A nanobody against the protein component of ribonuclease P

The most distinctive residue of this site is a tryptophan on a strand of the target, with much of the binder gathered around it. The target is the ribonuclease P protein component from a Parcubacteria group bacterium, part of the enzyme that trims the leader from precursor tRNA. The binder is a nanobody, numbered sequentially along the chain shown. Both the structures and the outcomes below were computed, by scoring interfaces that a model had generated; nothing was measured.

Target sequence: MLNAINRLTKKRDIQAVFKKGRWQDAPFLTIKFLLSQGHASRFCFSISNKVSKLAIKRNLIKRRLRHAIRELLPQIKIGYDVVAIVKPEIIKASYQEIEQALEQALRQAGLLSC

Starting binder sequence: QVQLQESGGGLVQAGGSLRLSCAASGTSISDYSAGWYRQAPGKEREFVAAISYDGPTNYADSVKGRFTISRDNAKNTVYLQMNSLKPEDTAVYYCAVIKWDIDDLTEYRYWGQGTQVTVSS

Predicted structure:
């Protein structure tokens, strides 16, 4: 669903975002973000067992977040590594609320091109 | 493990100032980022201000230029200086500290109990 060039997957790169990145709080999630050397922005979603112990539910949340990022991608500045750290409250959220929260976080962080 | 206690709230006239304090115990918060949030009756809790463990600050648009977040790691305390207060600033103000664990890629967040701020016209 999200193209491979937009996936943040290497542990050292994810850890760099946690260590050196800036952060922006939002409903349902926190984003951490770091300007990287790459040409495309890359995204990782961290969903712990504290959010849900059921893998099926965590995978559903991850799919919704990926879809929301794909819809926003034309507006997102290039060159950032981003980790979305999910809060437990996301279980009660609609897809539209998740997309709006993610857009708000990206905008407040200065990661949108408008 | 981390316990937070807010203080410094109260009743103040519009245009006045208050300074909120958030004293942490149980562990040093020097490695934590911190934030202030507020909740008016019947409304959702909203972000006010944040300060990262390494210094940078961020503010909600509604408070930019009027509020200043700061920290004193030696006193294990986070502050919110609130100037030019307006009636719409009336809310319960909550302190939070946040730490991200690089090994398990998770967020640890601890909340205070809140302190009431009431701004009269």
């Amino acid at each position: 669903m999200l193209n491979a060039i937009n996936r943040l997957t290497k542990k050292r790169d994810i850890q760099a975002v946690f260590k050196k990145g800036r952060w922006q709080d939002a409903p349902f999630l926190t984003i951490k973000f770091l300007l990287s050397q790459g040409h495309a922005s890359r995204f990782c979603f961290s969903i712990s067992n504290k959010v849900s112990k059921l893998a099926i539910k965590r995978n559903l949340i991850k799919r919704r977040l990926r879809h929301a990022i794909r819809e926003l991608l034309p507006q997102i500045k290039i060159g950032y590594d981003v980790v979305a750290i999910v809060k437990p409250e996301i279980i009660k959220a609609s897809y539209q609320e998740i997309e709006q929260a993610l857009e708000q976080a990206l905008r407040q962080a200065g990661l949108l091109s408008c | 493990q981390v316990q937070l206690q807010e203080s410094g709230g109260g009743l103040v006239q519009a245009g006045g100032s208050l300074r909120l304090s958030c004293a942490a115990s149980g562990t040093s918060i020097s490695d934590y980022s911190a934030g202030w949030y507020r909740q008016a009756p019947g409304k959702e809790r909203e972000f006010v201000a944040a300060i990262s463990y390494d210094g940078p600050t961020n503010y909600a648009d509604s408070v930019k230029g009027r509020f200043t977040i700061s920290r004193d790691n030696a006193k294990n305390t986070v502050y919110l200086q609130m100037n030019s207060l307006k009636p719409e600033d009336t809310a319960v103000y909550y302190c939070a500290v946040i730490k991200w664990d690089i090994d398990d890629l998770t967020e640890y967040r601890y909340w205070g109990q809140g302190t009431q701020v009431t701004v009269s016209s």

The tryptophan is the target's W23. In the starting design, the binder's S33 (CDR1), A50 (CDR2), I98 and W100 (both CDR3) all lay against it. W100 also covered the target's F18, T30, K32 and I85. Around this center, the binder's D54 formed a salt bridge with the target's R22, and its R109 formed one with the target's D25. Each trial below changed the best design so far.

Trial 1 combined D54→E and W100→Q with Y108→P. Together these mutations were predicted to render the binder far less sticky toward the target than the best design so far, which stayed in place. Before the change, D54 in CDR2 held R22, W100 in CDR3 covered the patch around F18 and W23, and Y108 only grazed K50. The variant settled into no trustworthy arrangement, so its new contacts can't be read. One plausible contributor is W100→Q, which put a smaller, polar side chain where a large aromatic one had met mostly apolar residues.

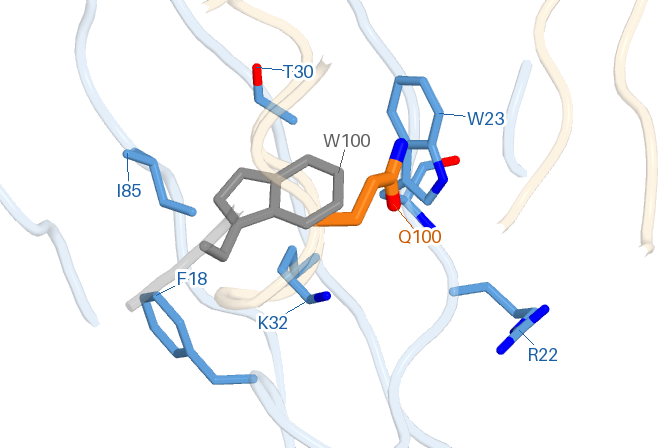
W100→Q laid onto the earlier design's pose, with the old side chain in gray, the new one in orange and the target's F18, R22, W23, T30, K32 and I85 in blue. Only one of the repeated predictions is pictured each time, with dashes for its possible hydrogen bonds; some don't hold up in repeat predictions, and the text doesn't count them.

Trial 2 — P56→D, N58→H, L105→F and R109→Y, binder against the target: a large predicted regression from the best design so far, which was kept. In CDR2, P56 had rested on R22 and N58 had brushed Q24. In CDR3, L105 had sat against I14 and F18 while its backbone hydrogen-bonded to S46, and R109 had paired with D25 despite lying close to the like-charged K87. No reliable pose emerged. R109→Y removed the positive charge that faced D25, which may have mattered, but four mutations came together.

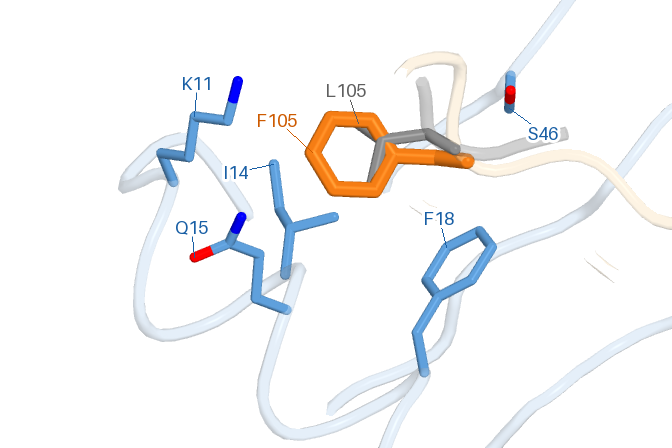
L105→F laid onto the earlier design's pose, near the target's K11, I14, Q15, F18 and S46.

Trial 3 brought A34→P, D54→S, L105→Y and R109→S. The set appeared, by prediction, to impair binding to the target badly, and the best design so far was unchanged. A34 in CDR1 had touched W23 only lightly, L105 had its contacts with I14, F18 and S46, and D54 and R109 had each held a salt bridge. The model gave no dependable placement for the variant. Serine carries no charge, so neither salt bridge could form from those positions, a likely part of the loss.

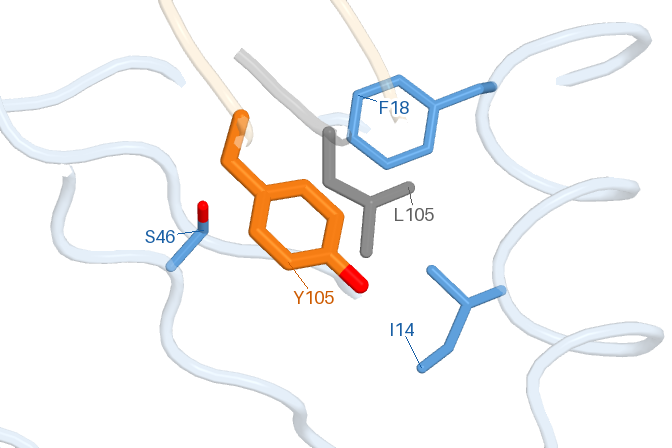
L105→Y beside the target's I14, F18 and S46.

Trial 4 tried W100→F, Y108→D and R109→S, all in CDR3. The variant's predicted affinity probably sank far below that of the best design so far, which was retained. W100 had covered F18, W23, T30, K32 and I85; Y108 had barely reached K50; R109 had paired with D25. Again the prediction was too uncertain to show what replaced these contacts. Phenylalanine is still aromatic and apolar, so the charge lost at 109 seems the likelier cause, though this trial can't separate the two.

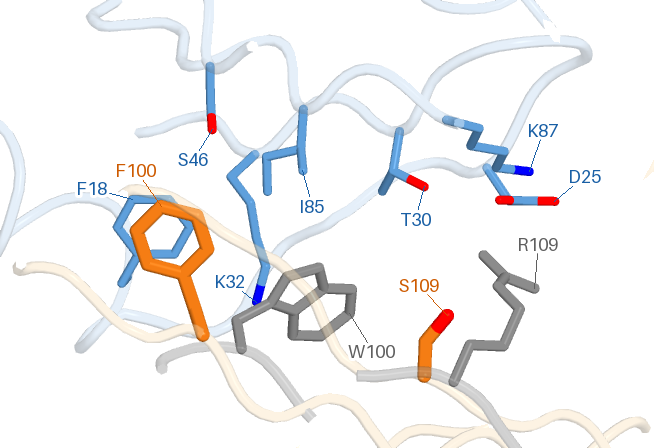
W100→F and R109→S, with the target's F18, D25, T30, K32, S46, I85 and K87.

Trial 5 joined two CDR2 mutations, Y53→E and P56→G, to I102→S in CDR3. This variant was predicted to bind the target more tightly than the best design so far, and it became the new best. Y53 had hydrogen-bonded to the backbone of K19, whereas E53 formed a salt bridge with K32, a natural match of opposite charges that may have helped. G56 kept only a light touch on R22. S102 stayed against Q15 and added F18. The binder's Y37 and F47, both framework residues, now lay against W23, and F47 also met D25. There were costs: S52 lost its hydrogen bond to W23, L105 its contact with I14, and D54 its salt bridge with R22.

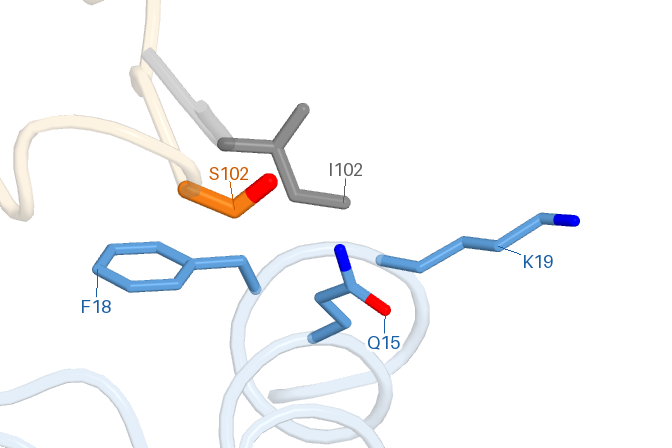
I102→S near the target's Q15, F18 and K19.

Trial 6 put I51→V, S52→P and D54→E into CDR2, and E107→R into CDR3. The mutations were predicted to render the binder far less sticky toward the target, so the best design so far stood. I51 had given W23 a hydrogen bond from its backbone, while S52 and D54 had only skimmed their neighbors, among them R22 and K20. E107 had hydrogen-bonded to T30 and rested on I85. None of this could be traced in the variant, whose pose was unreliable. Proline stiffens a backbone, so S52→P may have disturbed the loop, but the contacts don't settle it.

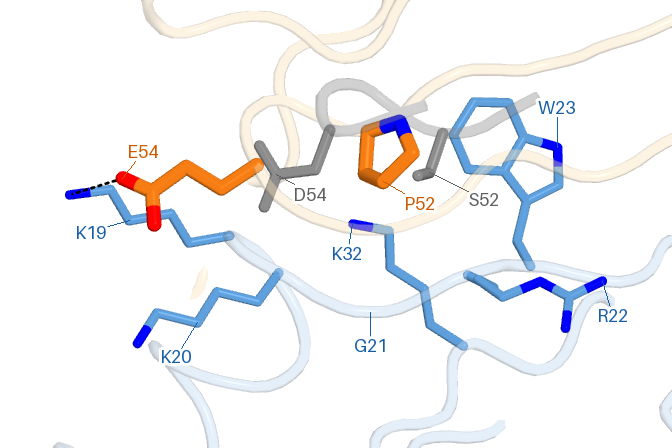
S52→P and D54→E, with the target's K19, K20, G21, R22, W23 and K32.

Trial 7 — S33→L, D54→R and D104→N, binder against the target: a large predicted regression from the best design so far, which remained. S33 in CDR1 had lain on W23, D54 in CDR2 had skimmed K19 and K20, and D104 in CDR3 had just reached S46. The variant had no confident placement. D54→R set a positive charge beside two lysines, and that repulsion is a reasonable suspect among the three mutations.

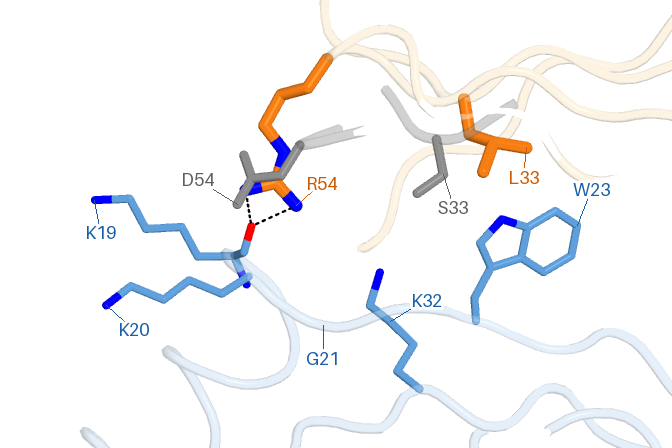
S33→L and D54→R near the target's K19, K20, G21, W23 and K32.

Trial 8 made A34→G in CDR1 and W100→F, D103→E and E107→A in CDR3. Together they appeared, by prediction, to improve binding to the target, and the variant became the best design so far. F100 kept every contact W100 had made, with F18, W23, T30, K32 and I85, probably because it is likewise aromatic and apolar. G34 still touched W23 lightly, as E103 did K11 and Q15. A107 gave up the hydrogen bond to T30 and merely brushed I85. Elsewhere, S33 gained a hydrogen bond to W23, and the binder's D61 gained a salt bridge with the target's R107 and a contact with Q108. Which mutation brought the gain isn't known.

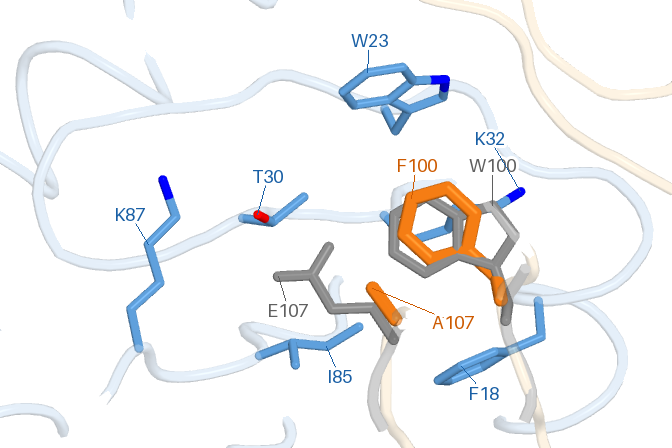
W100→F and E107→A, with the target's F18, W23, T30, K32, I85 and K87.

Trial 9 tested A50→M and Y59→T in CDR2 with I98→L in CDR3. The variant's predicted affinity probably sank far below that of the best design so far, which was kept. M50 still lay on W23 and now reached R22, and L98 held its place on W23. T59 lost the slight contacts Y59 had made with Q24 and Q108. N58 gained a hydrogen bond to Q24, while D61 lost both of its contacts. Methionine is much longer than alanine and may have crowded the space beside W23.

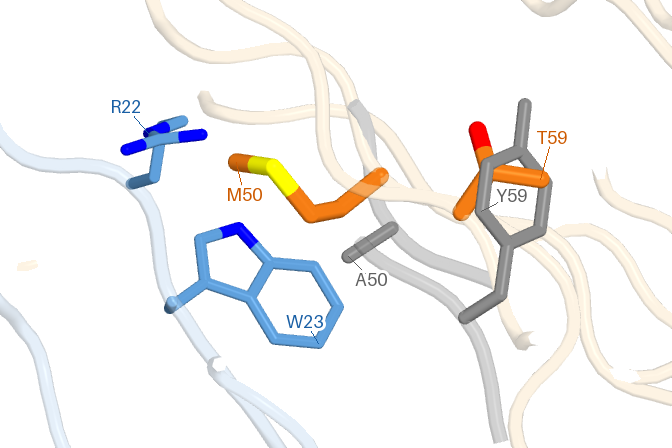
A50→M and Y59→T beside the target's R22 and W23.

Trial 10 repeated A50→M and added S102→A and D104→A in CDR3. This variant was predicted to bind the target far less tightly than the best design so far, which didn't change. M50 sat on W23 as A50 had. A102 left F18 for K19, though its backbone hydrogen-bonded to Q15, and A104 lost the faint contact with S46. N58 gained a hydrogen bond to Q24, L105 a contact with I14 and A107 one with I85. Against those gains, F47 came away from W23 and D25, and E53 lost its salt bridge with K32, a missing charge pair that may account for part of the drop.

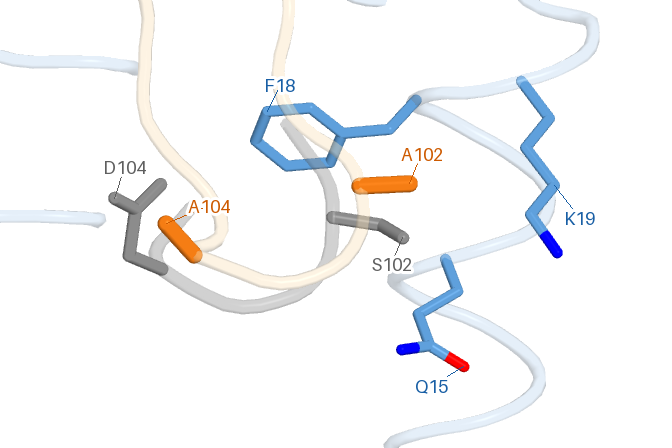
S102→A and D104→A near the target's Q15, F18 and K19.

Trial 11 changed three neighbors in CDR3: L105→V, T106→I and A107→N. They were predicted to render the binder far less sticky toward the target, and the best design so far held. L105 had covered F18 and hydrogen-bonded to S46 through its backbone. V105 lost both and lay on S46 and S48 instead, perhaps because valine is shorter. I106 moved onto K50, and N107 did little more than graze T30 and I85. D104 gained a salt bridge with K50, but D61 lost its contacts with R107 and Q108, and S102 left Q15.

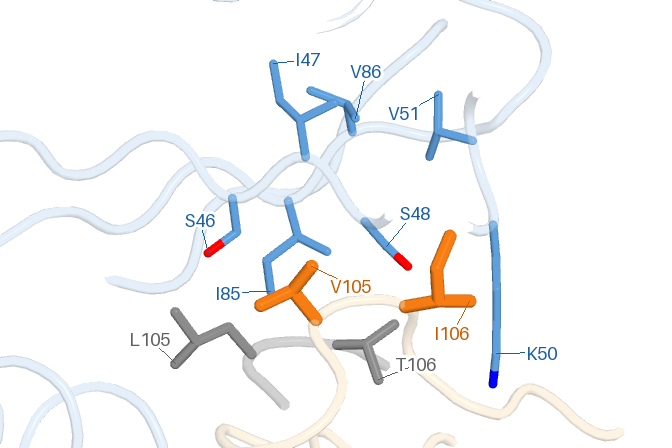
L105→V and T106→I, with the target's S46, I47, S48, K50, V51, I85 and V86.

Trial 12 — S33→Q, G34→S and F100→Y, binder against the target: a large predicted regression from the best design so far, which stayed. S33 had both hydrogen-bonded to W23 and rested on it, G34 had touched it lightly, and F100 had covered the patch from F18 to I85. The model found no pose worth trusting. Glutamine is bulkier than serine and may have fitted poorly against W23, but the trial doesn't isolate it.

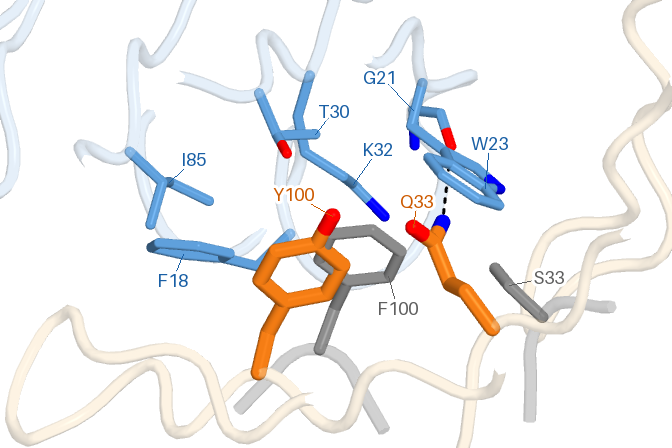
F100→Y and S33→Q near the target's F18, G21, W23, T30, K32 and I85.

Trial 13 paired I51→T and D54→E in CDR2 with F100→I in CDR3. The set appeared, by prediction, to impair binding to the target severely, leaving the best design so far as it was. I51 had offered W23 a backbone hydrogen bond, D54 had just met K20, and F100 had filled the central patch. The variant's placement was too uncertain to read. Isoleucine is apolar but has no aromatic ring, which may have cost contact with F18 and W23.

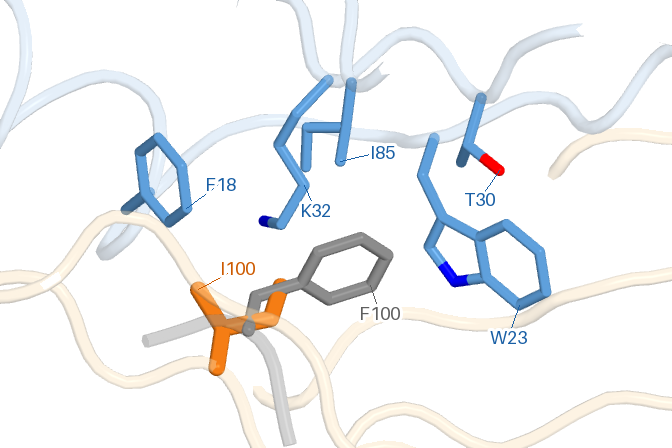
F100→I laid onto the earlier design's pose, by the target's F18, W23, T30, K32 and I85.

Trial 14 combined N58→F in CDR2 with L105→W and R109→K in CDR3. The variant's predicted affinity probably sank far below that of the best design so far, which was retained. W105 gathered more neighbors than L105 had, touching F18, C44, S46 and I85, but lost the backbone hydrogen bond to S46. K109 kept the salt bridge with D25 but not the hydrogen bond to T30, and F58 lost F33. The whole pose shifted: S33 left W23 for K32, Y37 lost its hydrogen bond to D25, and S52 and D54 found new contacts at K20 and K19. Tryptophan's bulk at 105 may have forced the move.

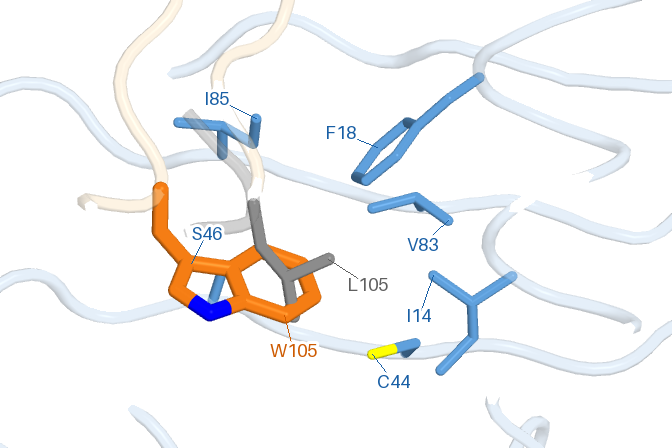
L105→W, with the target's I14, F18, C44, S46, V83 and I85.

Trial 15 introduced S33→A in CDR1 and I98→V and Y108→T in CDR3. This variant was predicted to bind the target more tightly than the best design so far, and it took over that place. A33 lost the hydrogen bond to W23 but stayed against it, as did V98. Position 108 had no steady contact before or after. G34 now hydrogen-bonded to W23 through its backbone, L105 added S46, and A107 settled on I85. D61 lost R107 and Q108, so those contacts were evidently not essential. Small apolar side chains seem to suit the face of W23, though the gain belongs to the set.

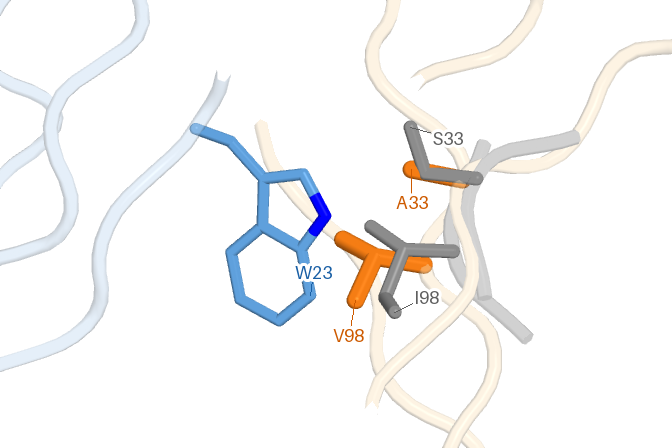
S33→A and I98→V against the target's W23.

Trial 16 made G35→D in CDR1, T57→N in CDR2 and F100→E in CDR3. Together they were predicted to render the binder far less sticky toward the target, and the best design so far remained. G35 had brushed W23, T57 had brushed R22, and F100 had covered the central patch. No believable pose came back. F100→E put a negative charge where an apolar ring had met F18, W23 and I85, a likely handicap even with K32 nearby.

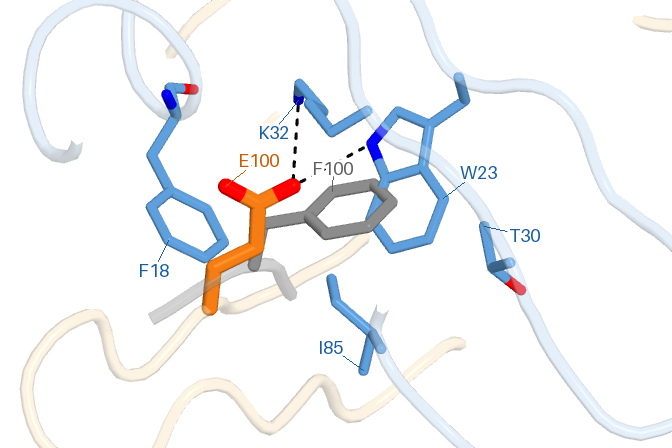
F100→E by the target's F18, W23, T30, K32 and I85.

Trial 17 — D54→G, N58→L, S102→Y and L105→R, binder against the target: a clear predicted regression from the best design so far, which was kept. Y102 gained K11 and I14 while holding Q15 and F18. L58 lay on the target's Q24, F33 and A109, but lost the side-chain hydrogen bonds N58 had made to Q24 and to the backbone of W23. G54 no longer reached K20, and Y37 lost its hydrogen bond to D25. R105 gave up F18 and the backbone hydrogen bond to S46, perhaps because a charged side chain suits an apolar neighbor poorly.

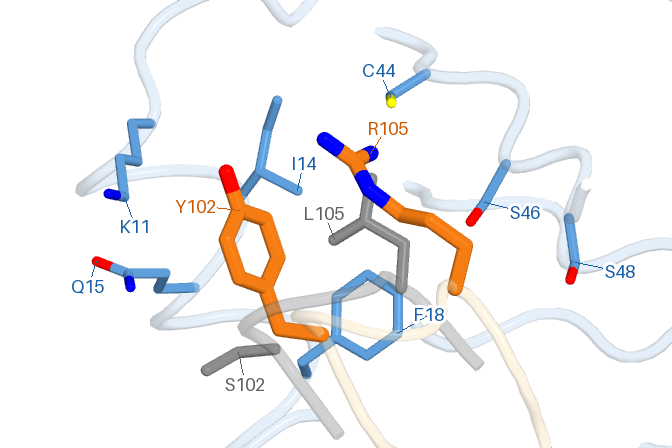
L105→R and S102→Y, with the target's K11, I14, Q15, F18, C44, S46 and S48.

Trial 18 placed F100→Y, S102→Y and L105→F together in CDR3. They appeared, by prediction, to impair binding to the target plainly, so the best design so far stood. Yet Y100 kept all of F100's contacts, Y102 added a hydrogen bond to Q15, and F105 reached I14, C44 and V83 as well as F18 and S46. D104 also gained K50 and S48. The visible losses were the backbone hydrogen bond from 105 to S46 and A107's contact with I85. The contacts don't really explain this result.

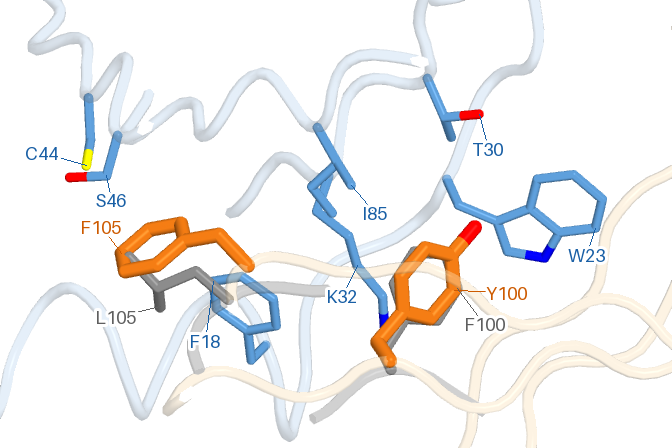
F100→Y and L105→F near the target's F18, W23, T30, K32, C44, S46 and I85.

Trial 19 enlarged three positions: A33→F and G34→L in CDR1, and S102→F in CDR3. The variant's predicted affinity probably sank far below that of the best design so far, which again stayed. A33 had lain on W23, G34 had hydrogen-bonded to it through its backbone, and S102 had rested on Q15 and F18. The prediction gave no firm pose. All three side chains grew much larger, so crowding is a fair guess.

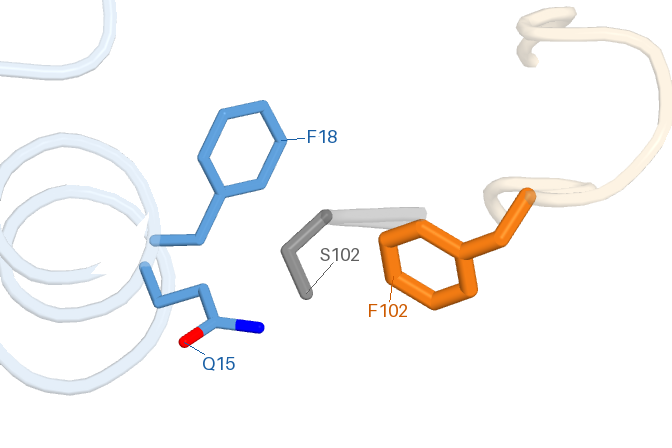
S102→F laid onto the earlier design's pose, by the target's Q15 and F18.

The overall best was therefore the variant from trial 15, predicted to bind far better than the starting design. It carried S33→A, A34→G, Y53→E, P56→G, I98→V, W100→F, I102→S, D103→E, E107→A and Y108→T.

Final binder sequence: QVQLQESGGGLVQAGGSLRLSCAASGTSISDYAGGWYRQAPGKEREFVAAISEDGGTNYADSVKGRFTISRDNAKNTVYLQMNSLKPEDTAVYYCAVVKFDSEDLTATRYWGQGTQVTVSS

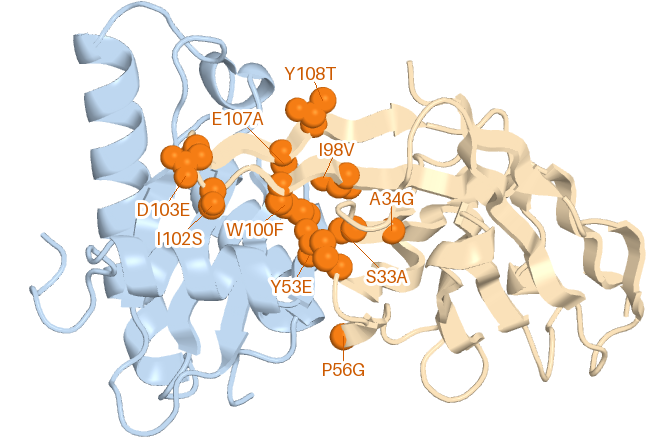
The whole final complex, with the target in pale blue, the binder in pale orange and the side chains that differ from the start as orange spheres.

What did this target want from a binder? The predictions favored a snug, mostly apolar surface around W23, framed by a few well-placed charges. Position 100 was the center and called for a large, apolar aromatic: tryptophan and phenylalanine both served, while glutamine, isoleucine, glutamate and tyrosine appeared only in losing sets. Positions 33 and 50, against W23, favored small residues; leucine, glutamine and phenylalanine at 33, and methionine at 50, always came with losses. Glycine served at 34, where proline, serine and leucine did not fare well, and valine served at 98.

At the edges, the predictions favored arginine at 109, facing D25, and glutamate at 53, facing K32. Even lysine at 109 lost ground, though beside other mutations. Leucine at 105 outlasted phenylalanine, tyrosine, valine, tryptophan and arginine, and serine at 102 outlasted alanine, tyrosine and phenylalanine. The salt bridge from D54 to R22 proved dispensable, since it vanished in a variant that improved. The things to avoid were bulk beside W23, charge in the central patch, and positive charge near K19 and K20. Nearly every mutation was tested in company, so these are leanings, not proofs, and more contacts did not always mean a better prediction.